# An antibody Fv against a Mor transcription activator domain

## The starting interface

The starting design is an antibody Fv that sits on a largely helical surface of a Mor transcription activator domain-containing protein from Bacillota. All structures and binding effects described here are computed, and none has been measured in the laboratory.

Target sequence: MNYINATKVLPKELINEIQQYITGDYLYIPVKNKRQPWGAKTGSKSLLMKRNQQIYTAFLAGTSIKKLAKQFFLSESSIRKILTSFEN

Starting design: VH: EVQLVESGGGVVQPGGSLRLSCVASGFSISGYGMNWVRQAPGKGLEWVAFVRQDGSRKYYAESVRGRFTISRDDSKNTVFLQMDSLRPEDTAIYYCAKLEVEQVGLLFLLALVHWGQGTLVTVSS VL: QSALTQPASVSGSPGQSITISCTGTSSDLGRYSIVSWYRQHPGEAPKAIIFDVSYRPSGISNRFSGSKFGNTASLTISGLQAEDEADYYCAALTSRARYLFGGGTKVTVL

Backbone model:
């Protein structure tokens, strides 16, 4: 197994997006798998906190709870719990 | 051209009330969350209030909770800030600002992009 | 009071780079808080220059860049010009439905 410098293979814009989540570290990118939801394999509490902030940001922009549930593969009940945690 | 124009500022005694208006042109506010941000003379920015695009959520800074009320009338393309029980520390320029959220890749990015020129509120005895 | 701490002033000579820090708590600017930067010239309304840590909207010079490490976000202005003389504010969307501004940093071009 070999490590590849992201600057050798990825566009700068994509590197900038990735750097919102992880910087100066190693990242495993799994083979294509339609059943691997974002964040599921890593299970990191840090990634879940970032996801929840993204859900809240989209909600402030006017995205409905129903659409958020679809976009993030969560129940509407789970979306409501997440939003309530930011409103407290 | 996107514009936000605040009005309704003035001089008022402590305990008094004022109602600020923010009229938008060049876009419809019906699609966007709207904010009030204030700046006391010689001081920094302080977020005051937010109303979601459908009115389903209103949030306030703790310093104004219970005294200020944000509202919107999308048919008039206008946002309001009702300010009651005014205090000298409420003296500031009040800006109306449009919430912008962009999606870049997997990220939702948030900032207050379009601002009005502000309206001055002075609370003094 | 603001929970986001910025230096009161930063100065630099034309052509140099300067960096403005913005430090908060883990609940305000922890690894996952959204951070924006605003520039305000005297007598004008603020203008957004950086979305969410590092994204620069179209129309903003590539001399402006943002970053974040831990509880500290940073704005870097490279190739400093006279027009960069202004007040700069960080802001964050916090976990308590609050949008918090930093205290502001006055940038002086020497």
């Amino acid at each position: 197994m070999n490590y590849i410098n992201a600057t050798k293979v990825l566009p700068k814009e994509l590197i900038n997006e990735i750097q919102q989540y992880i910087t100066g570290d190693y990242l495993y990118i799994p083979v294509k798998n339609k059943r691997q939801p974002w964040g599921a394999k890593t299970g990191s509490k840090s990634l879940l906190m970032k996801r929840n902030q993204q859900i809240y940001t989209a909600f402030l922009a006017g995205t409905s709870i129903k659409k958020l549930a679809k976009q993030f593969f969560l129940s509407e009940s789970s979306i409501r719990k997440i939003l309530t945690s930011f409103e407290n | 051209e996107v514009q936000l124009v605040e009005s309704g500022g003035g001089v008022v005694q402590p305990g008094g009330s004022l109602r600020l208006s923010c009229v938008a042109s060049g876009f419809s506010i019906s699609g966007y969350g709207m904010n009030w941000v204030r700046q006391a003379p010689g001081k920094g920015l302080e977020w005051v209030a937010f109303v979601r695009q459908d009115g389903s959520r209103k949030y306030y800074a703790e310093s104004v909770r219970g005294r200020f009320t944000i509202s919107r009338d999308d048919s008039k393309n206008t946002v309001f800030l009702q300010m009651d029980s005014l205090r000298p520390e409420d003296t500031a320029i009040y800006y109306c600002a449009k919430l912008e959220v962009e999606q870049v890749g997997l990220l939702f990015l948030l900032a207050l992009v379009h601002w009005g020129q502000g309206t001055l509120v002075t609370v003094s005895s | 009071q603001s929970a986001l701490t910025q230096p009161a002033s930063v100065s630099g000579s034309p052509g140099q780079s300067i960096t403005i820090s913005c430090t908060g708590t883990s609940s305000d600017l922890g690894r996952y808080s959204i951070v924006s930067w605003y520039r305000q010239h005297p007598g004008e309304a603020p203008k957004a220059i950086i979305f969410d840590v590092s994204y620069r909207p179209s129309g903003i010079s590539n001399r402006f860049s943002g970053s974040k490490f831990g509880n500290t976000a940073s704005l870097t202005i490279s190739g400093l010009q006279a027009e960069d003389e202004a007040d700069y504010y960080c802001a964050a969307l916090t976990s308590r439905a609050r949008y918090l501004f930093g205290g502001g940093t006055k940038v002086t071009v020497l």

Residues are numbered sequentially along each chain, without an antibody numbering scheme. Heavy-chain CDR-H2 covers target Phe59 and Leu60 and the adjoining loop, and reaches target Glu87. CDR-H3 lies along target Gln54, Thr57, Ala58 and Ala61. On the light chain, CDR-L1 meets target Ser46, Lys50, Gln53 and Thr57, while CDR-L3 rests against target Tyr56, Leu60 and Phe86.

## CDR-H2 and the loops along the target helix

The first variant combines heavy-chain R52I and Y59N. Heavy-chain Arg52 hydrogen-bonds to the backbone of target Phe59, Gly62 and Thr63, while heavy-chain Tyr59 lies against target Leu60 and bonds to target Glu87. Introduced together, the substitutions compromise predicted affinity and are set aside. No reliable pose emerges, but isoleucine cannot make arginine's side-chain bonds, and asparagine probably lacks tyrosine's reach.

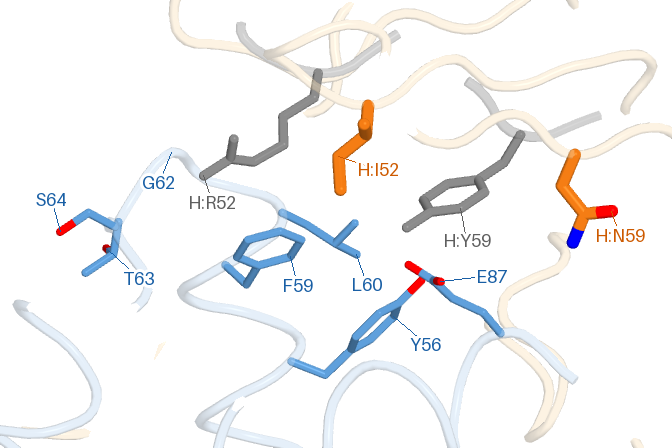
Heavy-chain R52I and Y59N near target Phe59, Leu60, Gly62 and Glu87, with old side chains gray, new ones orange and target residues blue. Only one of the repeated predictions is pictured each time, with dashes for its possible hydrogen bonds; the description keeps to bonds found in a majority of the models.

The next carries heavy-chain L110A and V113D with light-chain S33N. Heavy-chain Leu110 contacts target Thr57, heavy-chain Val113 has no stable partner, and the backbone of light-chain Ser33 bonds to target Gln53. Predicted binding goes up, making this the best design so far. The alanine only grazes target Thr57, the aspartate makes no lasting contact, and the asparagine keeps the backbone bond. Light-chain Tyr32 trades target Ser46 and Lys50 for Phe86, and light-chain Arg96 gains a backbone bond to target Tyr56. The light chain may be better seated, although no single substitution can be credited.

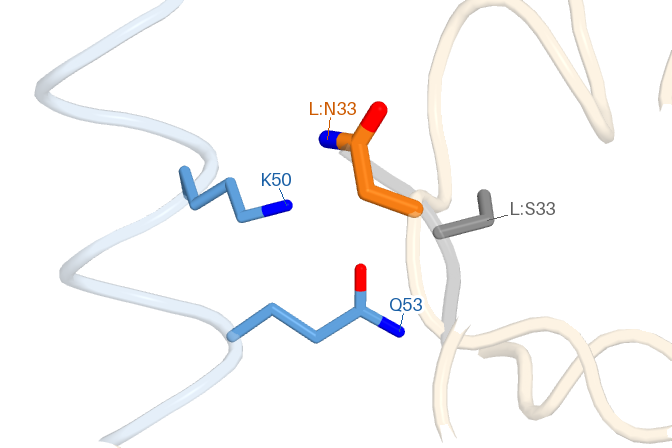
Light-chain S33N beside target Lys50 and Gln53.

Heavy-chain F50I and L107V alter residues resting on target Leu60 and Tyr21, respectively. This variant's predicted affinity sinks far below that of the best design so far, and its pose is uncertain. Both replacements are smaller and branch near the backbone, so either could leave a gap in hydrophobic packing.

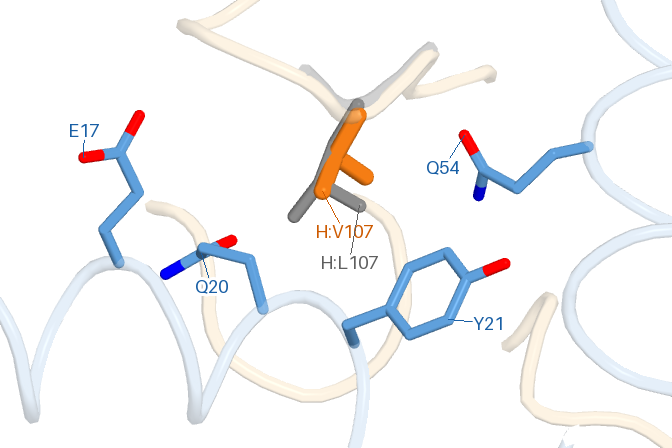
Heavy-chain L107V, overlaid on the earlier pose, near target Gln20, Tyr21 and Gln54.

## The light-chain loops and their heavy-chain neighbors

Light-chain A97V enlarges a residue that touches target Leu60 and bonds through its backbone to target Tyr56. Computationally, the variant binds less favorably than the best design so far. The pose shifts, with valine contacting target Phe86 and Glu87 while CDR-L1 loses contacts with target Gln53 and Phe86. Accommodating the extra bulk appears to cost the neighboring loop its grip.

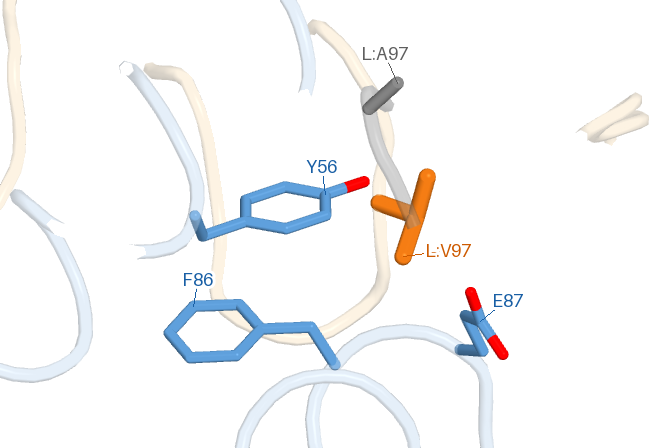
Light-chain A97V near target Tyr56, Phe86 and Glu87, with the old binder overlaid on the new pose.

Light-chain Y32S and L93Q come together. The tyrosine lies against target Gln53 and Phe86, and the leucine touches target Leu60 while its backbone bonds to target Gln53. The pair is a loser for predicted binding, by a wide margin, and yields no dependable pose. Exchanging aromatic and aliphatic surfaces for polar groups plausibly removes useful packing.

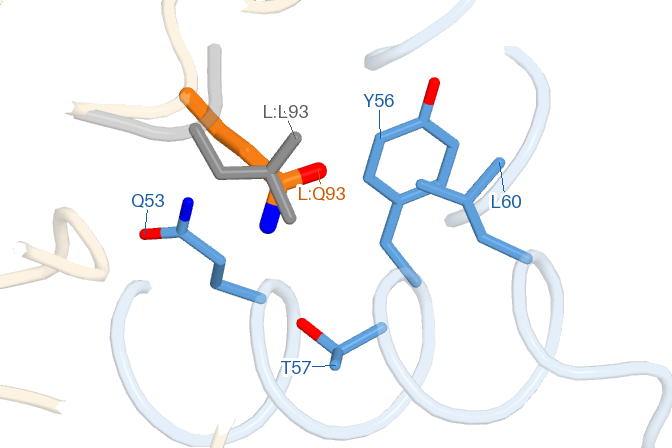
Light-chain L93Q, overlaid on the earlier pose, near target Gln53, Tyr56, Thr57 and Leu60.

Heavy-chain G33F and L107Y replace a glycine that grazes target Leu60 and the leucine on target Tyr21. In this binder, they sharply reduce predicted binding. The complex cannot be placed with confidence. Either ring may crowd the interface, or CDR-H1 may need glycine's flexibility.

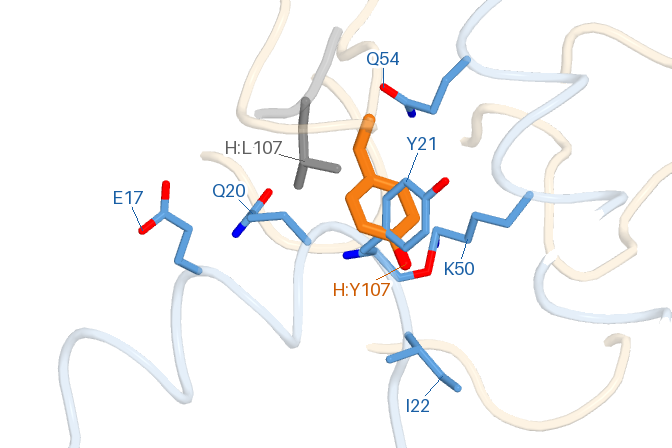
Heavy-chain L107Y, overlaid on the earlier pose, near target Gln20, Tyr21 and Gln54.

Light-chain Y32S is then tested alone, removing the ring that contacts target Gln53 and Phe86. It gives a lower predicted affinity, again without a reliable pose. Serine probably cannot replace the ring's broad surface. The larger loss in the earlier pair suggests that light-chain L93Q adds a penalty there.

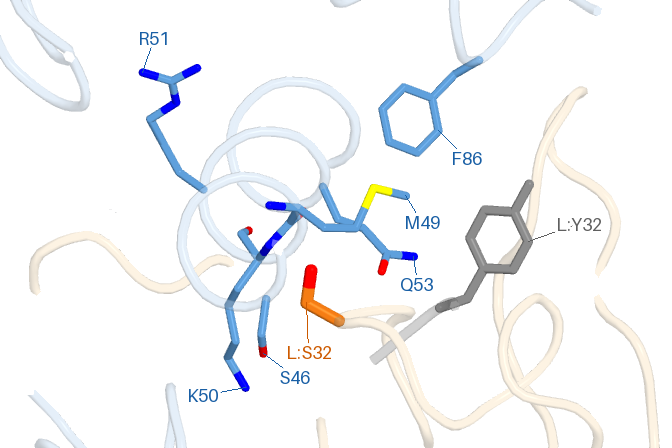
Light-chain Y32S, overlaid on the earlier pose, near target Met49, Gln53 and Phe86.

Heavy-chain R57N accompanies light-chain A97P. The arginine lies on target Phe59 and forms a salt bridge with target Glu87, while the alanine contacts target Tyr56 and Leu60. Modelled binding goes down steeply, and the pose is unresolved. Asparagine cannot supply the charge, and proline restricts the backbone and removes its amide hydrogen, so either could be responsible.

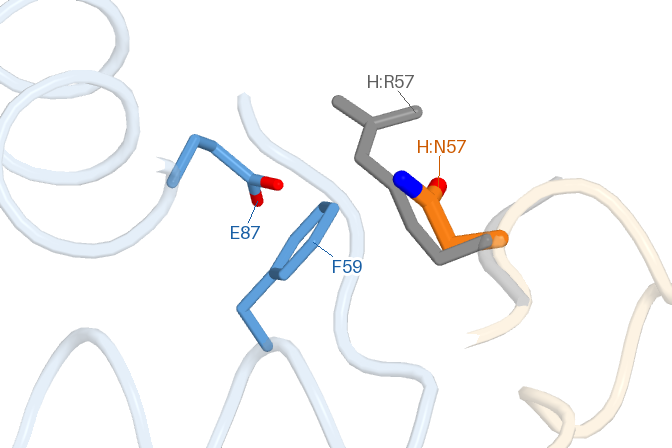
Heavy-chain R57N, overlaid on the earlier pose, beside target Phe59 and Glu87.

## CDR-H3 and the surrounding contacts

Heavy-chain V101D and light-chain R31Q replace a valine resting on target Thr57 and Ala61 and an arginine brushing target Met49 and Gln53. The variant's expected affinity falls far below that of the best design so far. No trustworthy pose is available, but burying a carboxylate against uncharged residues is a plausible cost. The glutamine's share is unknown.

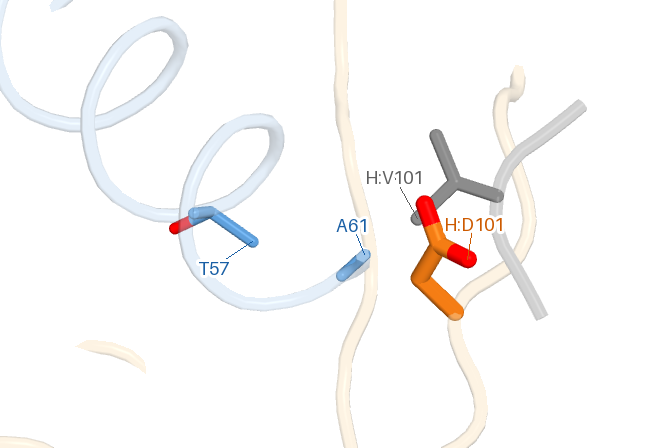
Heavy-chain V101D beside target Thr57 and Ala61.

Heavy-chain E102K and L106G change a glutamate with no stable target contact and a leucine that skims target Gln54. Computationally, this variant binds more favorably and becomes the best design so far. The lysine finds no steady partner and the glycine only brushes target Tyr21 and Gln54, but light-chain Arg31 and Asn33 now contact target Met49 and Lys50, respectively. Local contacts do not explain the gain, which may reflect loop shape or charge.

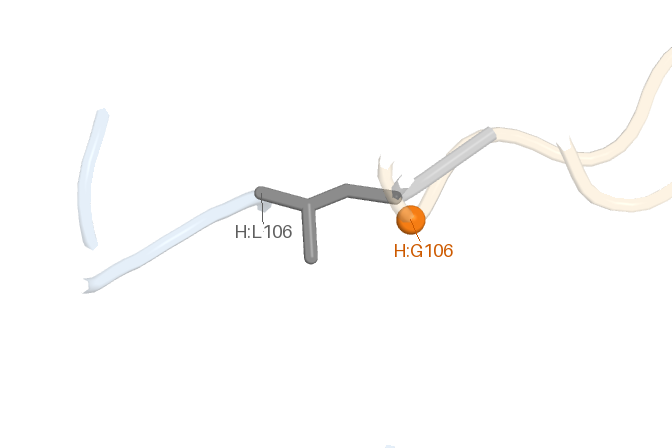
Heavy-chain L106G, with the old binder overlaid on the new pose and no target residue close enough to draw.

Light-chain R31K replaces the arginine lying against target Met49. The substitution is neutral for predicted binding and is not retained. Lysine makes the same contact, suggesting that either long, basic side chain serves.

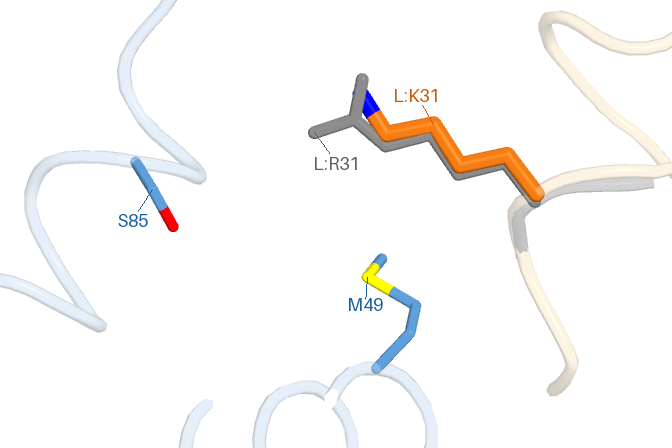
Light-chain R31K near target Met49 and Ser85.

Heavy-chain F50I returns with heavy-chain Y59L, removing the ring on target Leu60 and the tyrosine bonded to target Glu87. Together they greatly reduce predicted binding and leave the pose undetermined. Leucine cannot reproduce the hydroxyl's bond. Both variants containing F50I fare very poorly, which implicates that substitution without isolating it.

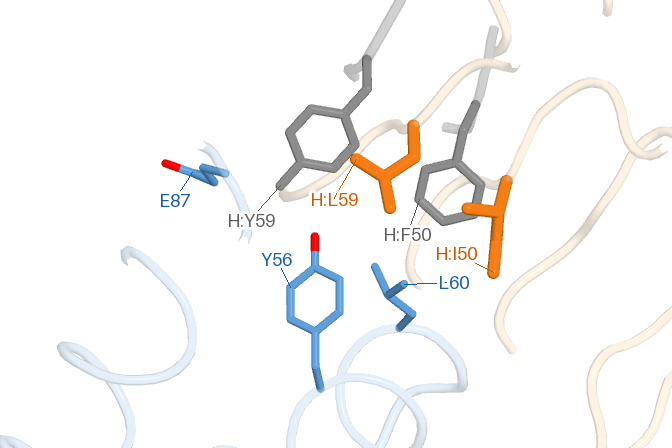
Heavy-chain F50I and Y59L near target Tyr56, Leu60 and Glu87.

Heavy-chain A110R lengthens a residue that scarcely reaches target Thr57. Introduced alone, it improves predicted affinity and is carried forward. Arginine settles against that threonine and the pose shifts, bringing light-chain Leu93 onto target Tyr56 and Phe86 and light-chain Arg96 onto target Asn88. The recent CDR-L1 contacts with target Met49 and Lys50 are lost. Since the original leucine also reached the threonine, the benefit may lie partly in this reseating.

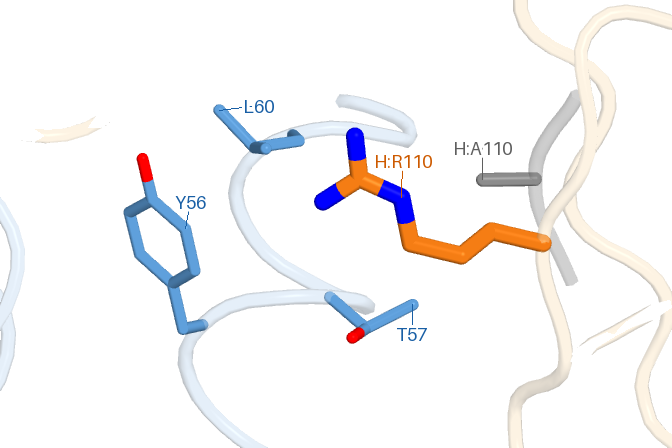
Heavy-chain A110R near target Tyr56, Thr57 and Leu60.

## Around target Gln53, Gln54 and Phe86

Light-chain N33S and I34T both concern target Gln53, which bonds to the asparagine's backbone and touches the isoleucine. Predicted binding goes down markedly. In a shifted pose, serine bonds to target Gln53, threonine hardly reaches it, and light-chain Tyr32 leaves target Phe86. Looser CDR-L1 packing may outweigh new heavy-chain contacts.

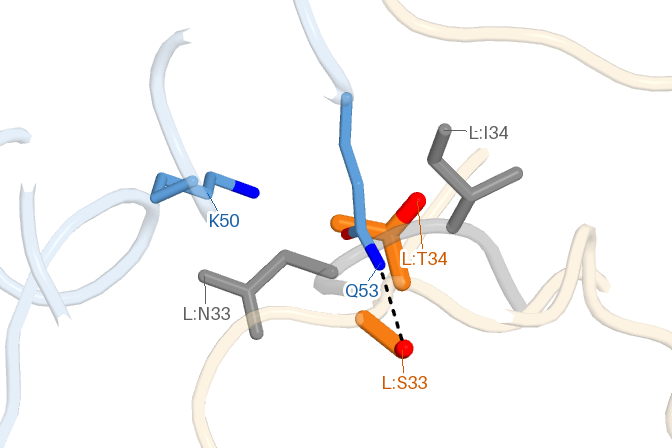
Light-chain N33S and I34T near target Lys50 and Gln53, with the old binder overlaid on the new pose.

Light-chain I34T is next paired with light-chain T94A, changing the isoleucine on target Gln53 and a threonine without a stable target contact. This variant's predicted affinity rises above that of the best design so far, and both substitutions are kept. Light-chain Thr34 maintains the packing, while light-chain Arg31 regains target Met49 and forms a backbone bond to target Lys50. Threonine is thus tolerated here, hinting that the preceding loss involves N33S, although T94A could instead be compensating.

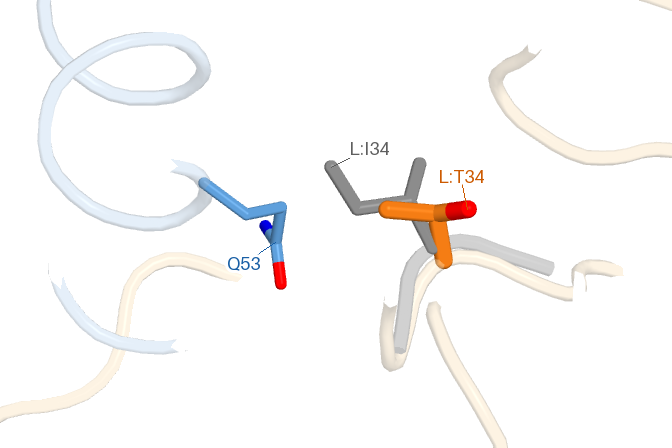
Light-chain I34T beside target Gln53, with the old binder overlaid on the new pose.

Light-chain A97D alters a residue now bonded backbone to backbone with target Phe86. Computationally, it binds far less favorably than the best design so far. Aspartate holds no stable contact, although light-chain Arg98 picks up target Glu87. Added bulk and repulsion from that glutamate may displace the aspartate.

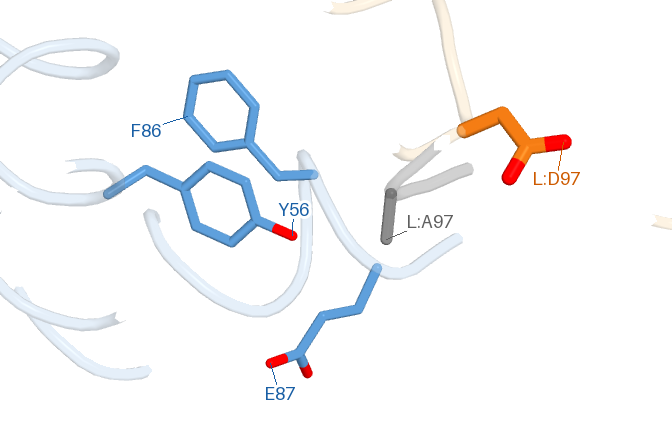
Light-chain A97D near target Tyr56, Phe86 and Glu87.

Heavy-chain F108Y adds a hydroxyl to the ring covering target Gln54, Thr57 and Ala58. It is neutral for predicted binding, so phenylalanine stays. Tyrosine bonds to target Gln71 and keeps the backbone bond to target Gln54 but loses packing there, and these effects may cancel.

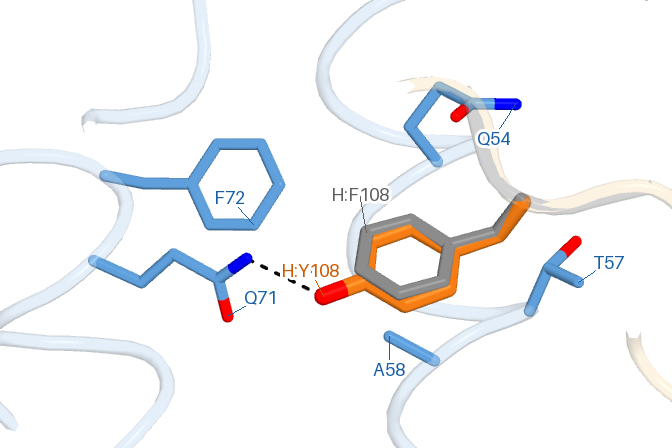
Heavy-chain F108Y near target Gln54, Thr57, Ala58 and Gln71, with the old binder overlaid on the new pose.

## The interface as a whole

The best design overall carries heavy-chain E102K, L106G, L110R and V113D with light-chain S33N, I34T and T94A. It is predicted to bind far better than the starting design, with a confidently modelled interface.

Final design: VH: EVQLVESGGGVVQPGGSLRLSCVASGFSISGYGMNWVRQAPGKGLEWVAFVRQDGSRKYYAESVRGRFTISRDDSKNTVFLQMDSLRPEDTAIYYCAKLEVKQVGGLFLRALDHWGQGTLVTVSS VL: QSALTQPASVSGSPGQSITISCTGTSSDLGRYNTVSWYRQHPGEAPKAIIFDVSYRPSGISNRFSGSKFGNTASLTISGLQAEDEADYYCAALASRARYLFGGGTKVTVL

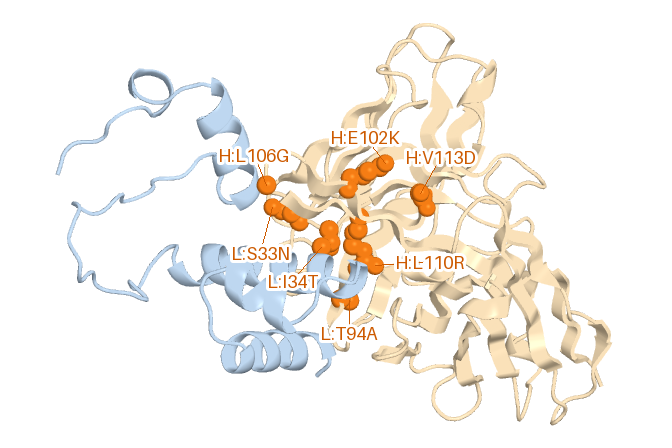
The final complex, with the target pale blue, the binder pale orange and side chains that differ from the start as orange spheres.

The predictions favor hydrophobic cover over target Thr57, Ala58, Leu60 and Ala61, supplied by heavy-chain Phe50, Leu99, Val101 and an aromatic residue at 108, with heavy-chain Leu107 reaching target Tyr21. Around this patch, they favor long polar side chains: heavy-chain Arg52 for the target loop's backbone, and heavy-chain Arg57 and Tyr59 for target Glu87. Most of this evidence comes from modelled contacts and paired substitutions, whereas the preference for arginine over alanine at heavy-chain 110 is isolated.

On the light chain, the predictions favor aromatic Tyr32 and nonpolar Leu93 around target Phe86, Asn33 beside target Gln53, and a small alanine at 97. Either arginine or lysine suits light-chain 31. They argue against shrinking the aromatic contacts, adding rings at heavy-chain 33 and 107 together, or placing acidic residues against the hydrophobic patch or beside target Glu87.